Scientist: The surface this binder covers is a patch of strands, loops and helix on a LytTR family DNA-binding domain-containing protein from Brevundimonas.

The target sequence is: FWLAGERQRRVREPAPPATFEIRDGARRLRVPVRDIVAVSSAGNYVEFRLEDGRRPLMRATLASIEAALGAQGLIRVHRAWVIHPARVTALAPDGSGDWTVQLGDLAVPLSRRFPQALAALRTDAVPEAT

The starting 80-residue minibinder is: QVRIRRSASAEALVRQAEAAFDRGEPFEVDFGKKSGGSPKRVYFFPSRRDANGNLLGFKKTAKSREIMRKIIEAVWEAAQ

Structure prediction before any mutation:
């Protein structure tokens, strides 16, 4: 306990960044959650889109990824996509009532069936008037 | 929060957007509306922070400028 004073100063510094374990077959790849740009559904697998360009696959449902990463702020924007909101670089309407979410050079659909996602990503809403 | 209004040409609009993009702060481009429908706006976030305050988001590259330009040009054409 008496070591706790000096350890408290070091331990009370910021915790290590949150990480997530990707099980790619027999491999276990641990990545910072901030590096997960998006996750897409691909049959019985999900495909991660990592900041460094890697695209590991994991046997999982997108719903389980949403549940596991929701506490870290990742959000569902489409039946096939979960994204990291801090990685969004643009929001543009696509003319159909849906939106395109730009995540750097990755374009992801935002479905109008997920209106809470649009509200969360946009700082100003344009009123539906006139 | 910067709002860039529709101009007479897509090129003028892109030039204004590039200036805002280089400042690194959020901005919107307002394309107006053609027939009383909803206003068409595109939102740009040249940098964003995660919940811990870490700077994430875009890299200022020729590719990221090109992507912004293409988005603006496509929405501008659709708004004509």
């Amino acid at each position: 306990f008496w070591l706790a004073g000096e350890r408290q100063r070091r331990v009370r510094e910021p915790a290590p960044p949150a990480t997530f374990e990707i099980r790619d077959g027999a491999r276990r790849l641990r990545v910072p959650v901030r590096d997960i740009v998006a996750v897409s559904s691909a049959g019985n697998y999900v495909e991660f889109r990592l900041e460094d360009g890697r695209r590991p696959l994991m046997r999982a449902t997108l719903a389980s990824i949403e549940a596991a990463l929701g506490a870290q702020g990742l959000i569902r924007v489409h039946r096939a996509w979960v994204i990291h909101p801090a990685r969004v670089t643009a929001l543009a309407p696509d003319g159909s009532g849906d939106w395109t979410v730009q995540l750097g050079d990755l374009a992801v659909p935002l479905s109008r069936r997920f209106p809470q996602a649009l509200a969360a990503l946009r700082t100003d809403a344009v009123p539906e008037a006139t | 929060q910067v709002r860039i209004r529709r101009s007479a040409s897509a090129e003028a609009l892109v030039r204004q957007a590039e200036a805002a993009f280089d400042r690194g702060e959020p901005f919107e481009v307002d394309f107006g509306k053609k027939s009383g429908g909803s206003p068409k706006r595109v939102y740009f976030f040249p940098s964003r922070r995660d919940a811990n305050g870490n700077l994430l988001g875009f890299k200022k590259t020729a590719k990221s400028r090109e992507i912004m330009r293409k988005i603006i040009e496509a929405v501008w054409e659709a708004a004509q």

How do they meet?

Colleague: The binder's second strand pairs with the target's strand at Thr89 and Leu91, and its second helix lies over the target's Gln102 and Asp105. Every structure and outcome here is a computed prediction, with nothing measured in an assay.

Scientist: The starting design is the current lead. Give me a call on swapping the binder's Glu28 to Asp and Tyr43 to Ile: keep, cut, or indifferent?

Colleague: Cut; predicted binding worsens. Tyr43, on the pairing strand, rests against the target's Leu91, Trp99 and Arg122. Ile keeps the backbone hydrogen bond to Leu91, but its side chain reaches only Arg122. Position 28 has no steady contact either way, so I suspect the lost ring, though the swaps come together.

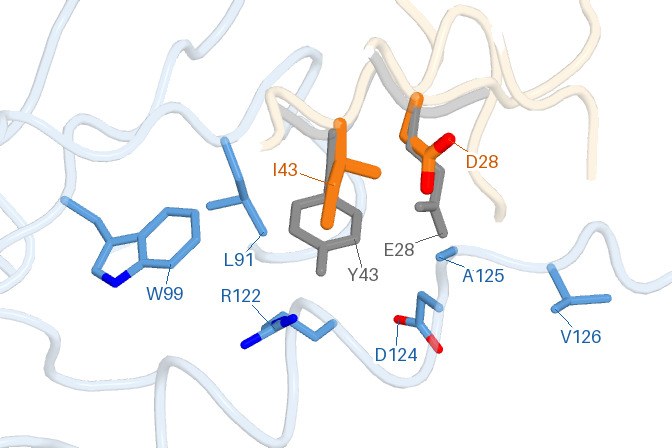
Tyr43 to Ile, made with Glu28 to Asp, near the target's Leu91, Trp99 and Arg122, with old side chains gray, new ones orange and target residues blue. In every panel, a dashed line is a polar contact in that particular model; the description keeps to bonds found in a majority of the models.

Scientist: Does the binder bind better with Asn54 to Tyr?

Colleague: No, it is predicted to bind worse. This loop Asn only grazes the target's Arg34, whereas Tyr lies against it. The added contact doesn't explain the decline.

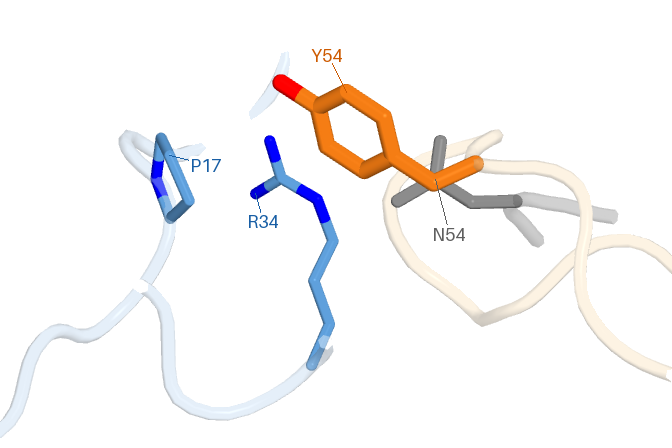
Asn54 to Tyr, with the target's Pro17 and Arg34.

Scientist: Rank Gly36 to Leu against the current lead.

Colleague: They look equivalent in prediction, so Gly stays. Neither residue makes steady target contact from this loop.

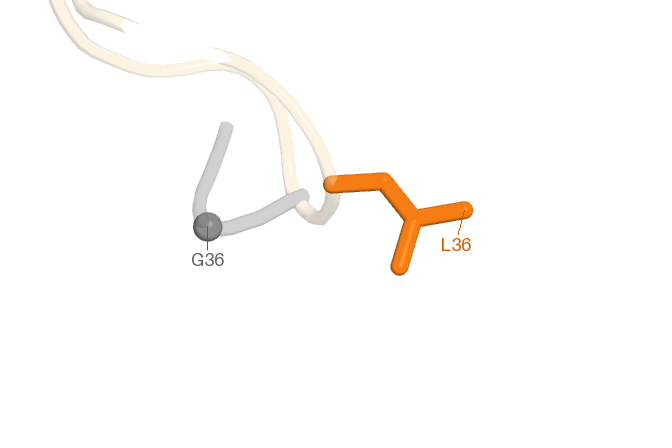
Gly36 to Leu, with the old binder overlaid on the new pose and no target residue near enough to draw.

Scientist: Estimate whether Ile67 to Asn improves, impairs, or maintains binding.

Colleague: It likely impairs predicted binding. Ile67, on the second helix, sits against the target's Gln102 and Asp105. Asn hydrogen-bonds to Asp105 but gives up that packing, and an exposed polar bond may be poor compensation.

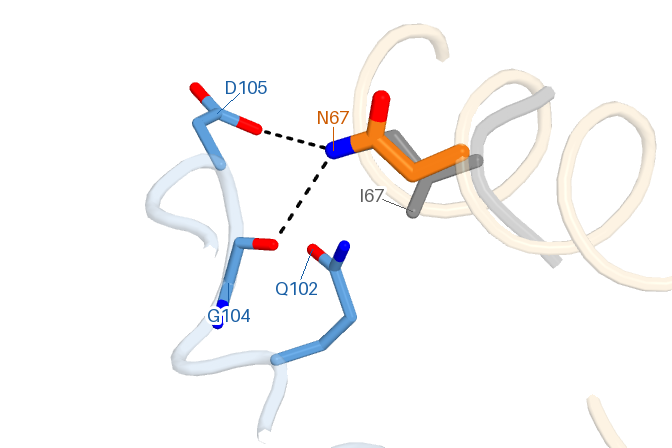
Ile67 to Asn, with the target's Gln102, Gly104 and Asp105.

Scientist: What is the expected outcome of Tyr43 to Val with Lys63 to Asn?

Colleague: Weaker predicted binding. Val retains only the backbone bond to the target's Leu91, and Asn63, on the second helix, loses the salt bridge to the target's Asp105. The binder's Ile67 also leaves the target's Gln102, while its Glu28 gains a salt bridge to the target's Arg122. I can't separate the two swaps.

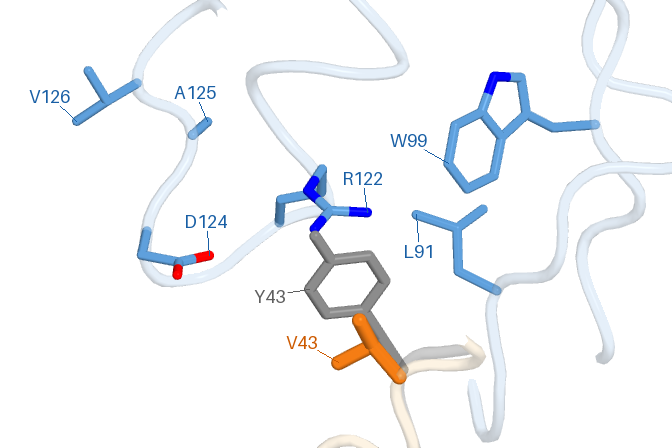
Tyr43 to Val, with the target's Leu91, Trp99 and Arg122.

Scientist: Your call on Ala78 to Leu?

Colleague: Keep; predicted binding improves, making this the current lead. Ala78, near the end of the second helix, has no steady contact, but Leu reaches the target's loop at Asp94 and Gly95. The binder's Val75 also settles on the target's Pro93, and its Phe58 on the target's Gly104. The longer nonpolar side chain seems to extend the interface.

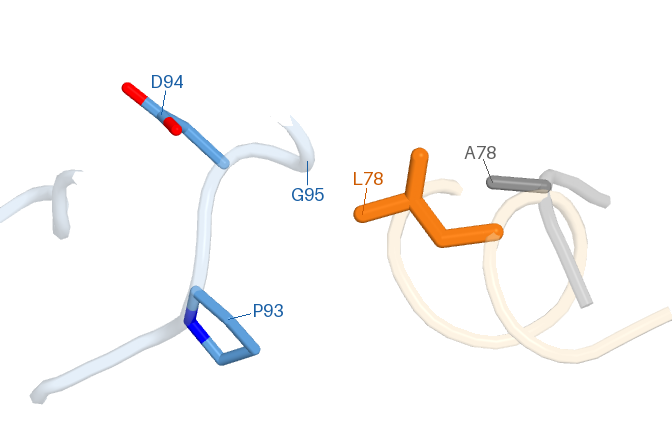
Ala78 to Leu, with the target's Pro93, Asp94 and Gly95.

Scientist: Is binding better with Val42 to Leu and Tyr43 to Phe?

Colleague: No, it is predicted to be far worse. In the current lead, Val42 touches the target's Ala92 and Tyr43 lies against its Leu91, Trp99 and Arg122. With both strand swaps, the binder has no reliable placement, so there are no new contacts to interpret.

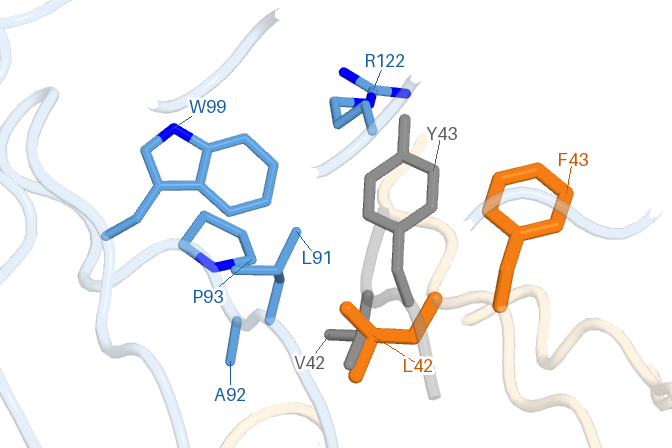
Val42 to Leu and Tyr43 to Phe, with the target's Leu91, Ala92, Trp99 and Arg122.

Scientist: Which binds more strongly, Lys63 to Glu or the current lead?

Colleague: Neither, by prediction, so Lys stays. Its salt bridge to the target's Asp105 gives way to two neighbouring negative charges. Meanwhile, the target's Arg34 loses the binder's Leu56 and gains a salt bridge from the binder's Asp50. That may compensate, or the original bridge may matter little.

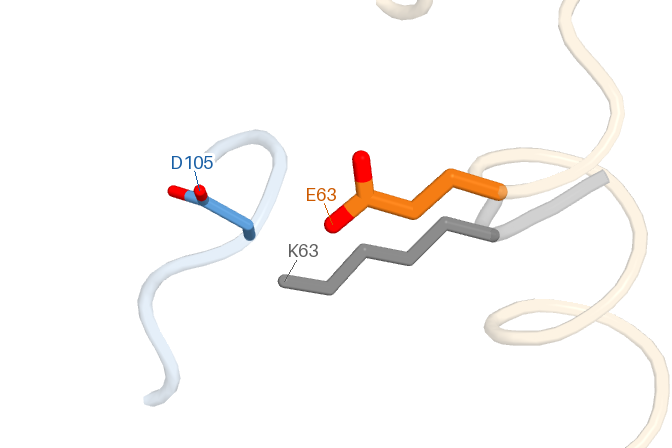
Lys63 to Glu, with the target's Asp105.

Scientist: What is your estimate for Arg48 to Ala?

Colleague: It likely maintains predicted binding and isn't carried forward. This loop Arg hydrogen-bonds to the backbone of the target's Pro85 and rests on its Ala86. Ala only brushes Ala86, while the binder's Phe58 picks up the target's Leu103. The Arg contacts appear dispensable.

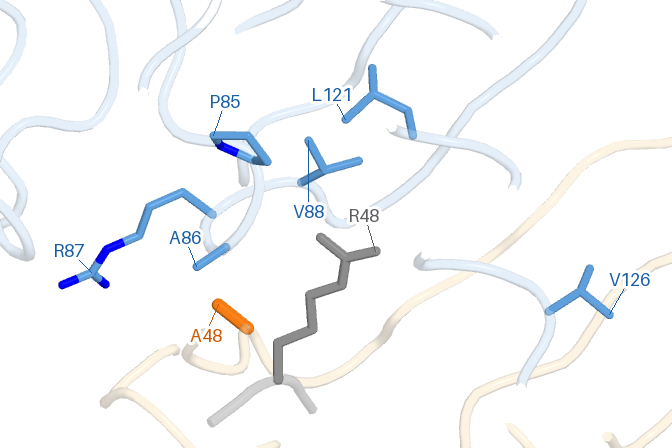
Arg48 to Ala, with the target's Pro85, Ala86 and Arg87.

Scientist: What should I expect from Gln1 to Met with Ser64 to Ile?

Colleague: Improved predicted binding, and both join the current lead. At the binder's tip, Met leans on the target's Asp124, which Gln hardly reaches. On the second helix, Ile meets the target's Thr89 and Gly104, where Ser has no steady contact. The binder's Phe58 moves from Gly104 to the target's Arg87, its Lys59 packs against the target's Glu51, and its Leu56 leaves the target's Arg34 and Arg87. Added nonpolar packing plausibly helps, but neither swap can claim sole credit.

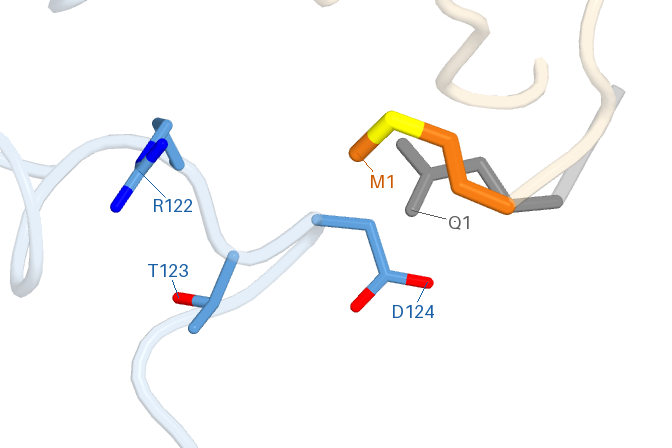
Gln1 to Met, with the target's Arg122, Thr123 and Asp124.

Scientist: On this lead, is Lys63 to Glu a keep, a cut, or indifferent?

Colleague: Indifferent; predicted binding is flat, and Lys remains. It now scarcely touches the target's Asp105, and Glu again puts a like charge nearby at no evident cost. Charge here seems unimportant.

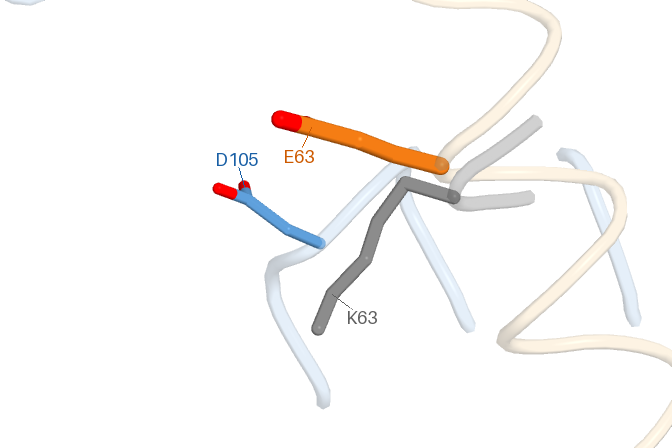
Lys63 to Glu, beside the target's Asp105.

Scientist: Does it bind better with Leu56 to Ile, Gly57 to Ala and Lys70 to Glu?

Colleague: No, about the same in prediction, so none is adopted. These loop and helix positions have no steady target contact beforehand, and afterwards Ile56 merely skims the target's Ala86.

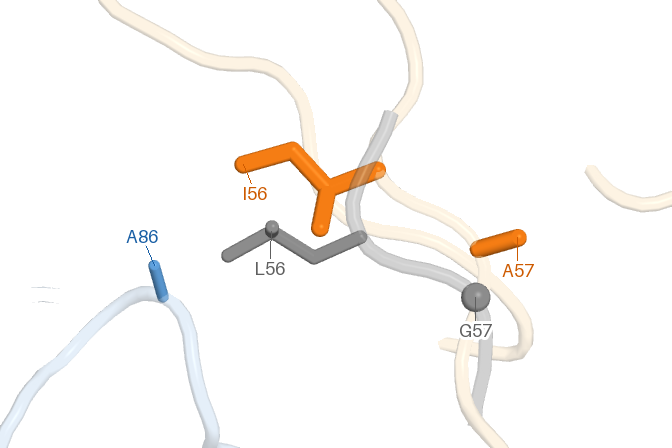
Leu56 to Ile and Gly57 to Ala, with the target's Ala86.

Scientist: Rank Ala51 to Lys plus Gly57 to Ala against the current lead.

Colleague: Their predicted binding looks equivalent, so the lead stands. The binder's Ala51 grazes the target's Ala129, whereas Lys lies against its Ala71 and Gln72. Ala57 adds a backbone hydrogen bond to the target's Arg87. The binder's Leu56 regains the target's Arg34 and Arg87, and its Arg48 bonds to the backbone of the target's Leu121. These extra loop contacts bring no apparent benefit.

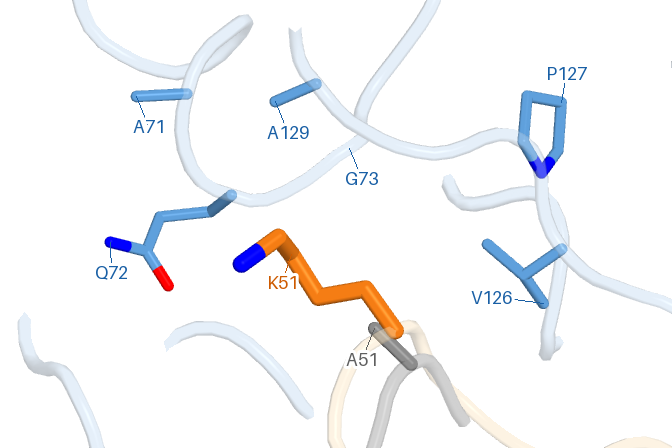
Ala51 to Lys, with the target's Ala71, Gln72 and Ala129.

Scientist: Would Phe45 to Ala with Arg48 to Asn improve, impair, or maintain binding?

Colleague: Likely impair it, as modelled. Ala45 keeps the strand's backbone bond to the target's Thr89, but trades packing on its Val88 and Thr89 for Ala125. Asn48 loses the target's Pro85 and Ala86. The pose shifts, and the binder's Phe58 and Lys59 lose packing too. Since Ala is tolerated at 48, I suspect the missing Phe ring, without being able to clear Asn.

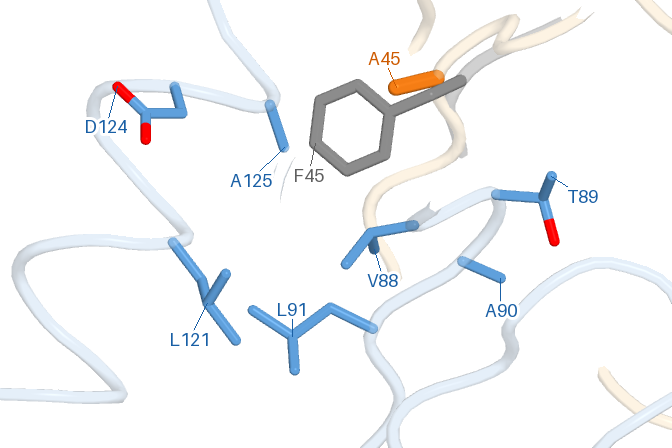
Phe45 to Ala, with the target's Val88, Thr89 and Ala125.

Scientist: Give the expected outcome for Arg41 to Ile, Val42 to Ala and Gly57 to Ala.

Colleague: Likely improved in predicted binding, and all three enter the current lead. On the pairing strand, position 41 still only brushes the target's Pro93 and Trp99, and 42 still rests on its Ala92. Ala57 now grazes the target's Arg87, and the binder's Ile71 gains packing on the target's Gln102. A smaller residue at 42 might let the helix settle closer, but these modest changes don't establish a cause.

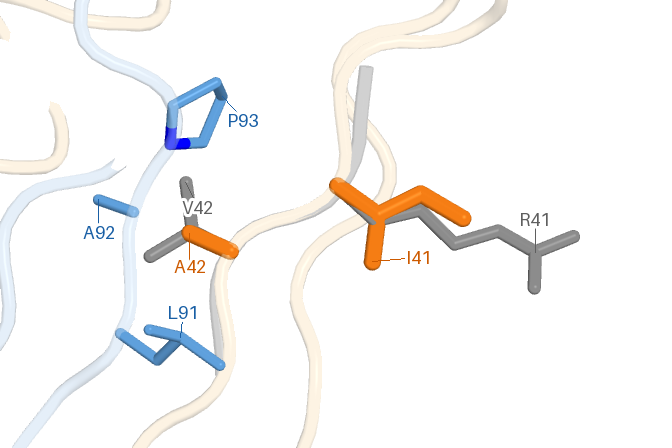
Arg41 to Ile and Val42 to Ala, with the target's Leu91, Ala92 and Pro93.

Scientist: Keep, cut, or indifferent on Phe44 to Tyr with Ile67 to Met?

Colleague: Cut; predicted binding weakens. Either ring at strand position 44 covers the target's Ala90. Met67 keeps the target's Asp105, which the binder's Lys63 now also touches, but loses its Gln102. That echoes Asn67 and suggests Ile fits best of the three, although the new hydroxyl at 44 could share the blame.

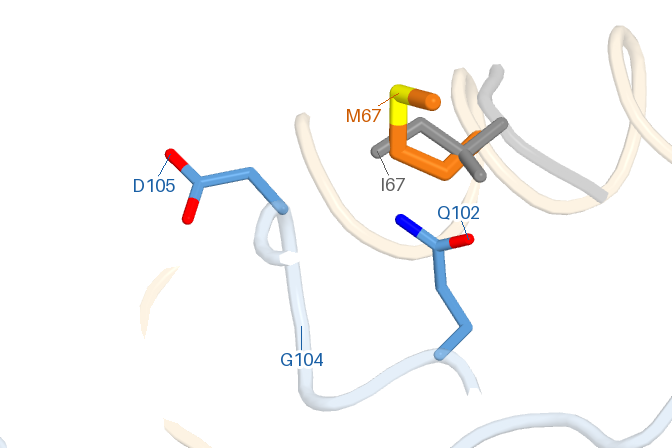
Ile67 to Met, with the target's Gln102, Gly104 and Asp105.

Scientist: Is binding better with Arg49 to Leu, Lys59 to Phe and Val75 to Ile?

Colleague: No, the prediction is worse. In the binder's loop, Leu49 gives up the target's Glu128 for a glancing touch on its Val126, and Phe59 loses the salt bridge to the target's Glu51. Ile75 stays on the target's Pro93, but the binder's Leu78 comes off the target's Asp94 and Gly95. Losing positive charges beside acidic residues could hurt, as could disturbing the helix end.

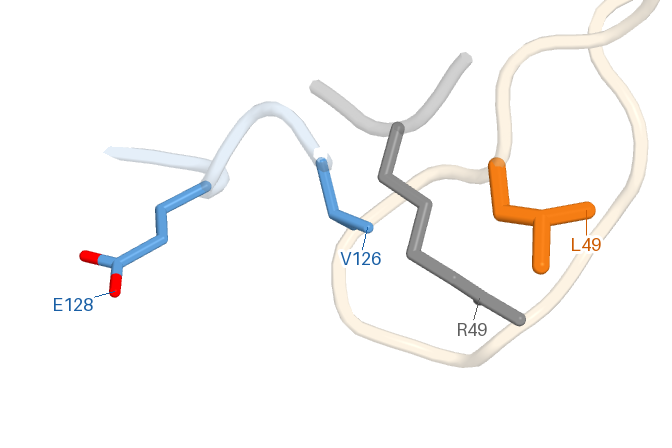
Arg49 to Leu, with the target's Val126 and Glu128.

Scientist: Rank Tyr43 to Phe against the current lead.

Colleague: The current lead is predicted to bind far more strongly. With Phe, the binder adopts a different pose: the ring lies on the target's Ala90, and both the backbone bond to its Leu91 and the packing on Leu91, Trp99 and Arg122 disappear. Only a hydroxyl is removed, so that group seems important, though the contacts don't show why.

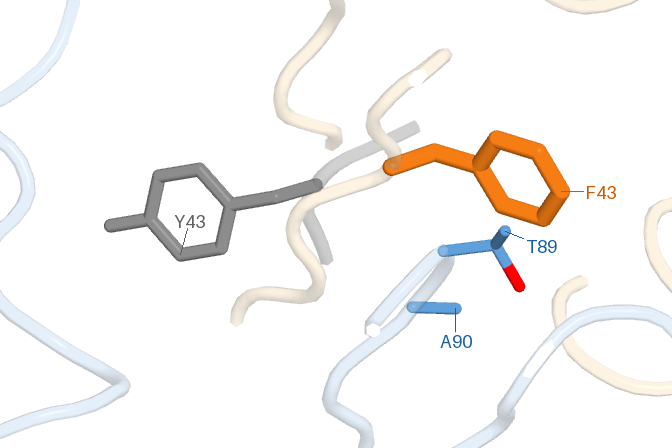
Tyr43 to Phe, with the old binder overlaid on the new pose and the target's Thr89 and Ala90.

Scientist: Which design is best overall?

Colleague: The current lead, carrying Gln1 to Met, Arg41 to Ile, Val42 to Ala, Gly57 to Ala, Ser64 to Ile and Ala78 to Leu. It is predicted to bind far better than the start, with a confidently modelled interface.

Its sequence is: MVRIRRSASAEALVRQAEAAFDRGEPFEVDFGKKSGGSPKIAYFFPSRRDANGNLLAFKKTAKIREIMRKIIEAVWELAQ

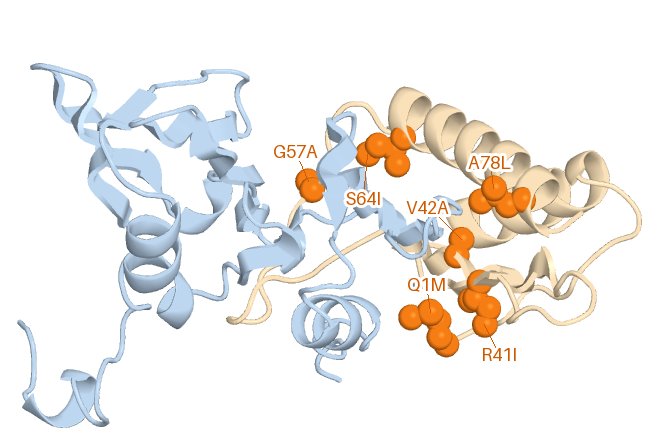
The whole final complex, with the target pale blue, the binder pale orange and side chains changed from the start as orange spheres.

Scientist: So what does this target want from a binder?

Colleague: The predictions favor a strand paired with the target's Thr89 and Leu91. It carries Tyr43 against the target's Leu91, Trp99 and Arg122, Phe44 over its Ala90, and Phe45 on its Val88 and Thr89, with a small residue at 42 facing its Ala92.

They also favor a nonpolar helix face: the binder's Ile64, Ile67, Ile71, Val75 and Leu78 span the target's Thr89, Gly104, Asp105, Gln102 and Pro93 through Gly95. Positive side chains at binder positions 49 and 59, facing the target's Glu128 and Glu51, look worth retaining on weaker evidence, while 36 and 63 tolerate change and 48 accepts Ala.

Above all, they argue against replacing the binder's Tyr43, even with Phe. Also avoid Asn at 67 and Tyr at 54, and be wary of shrinking Phe45.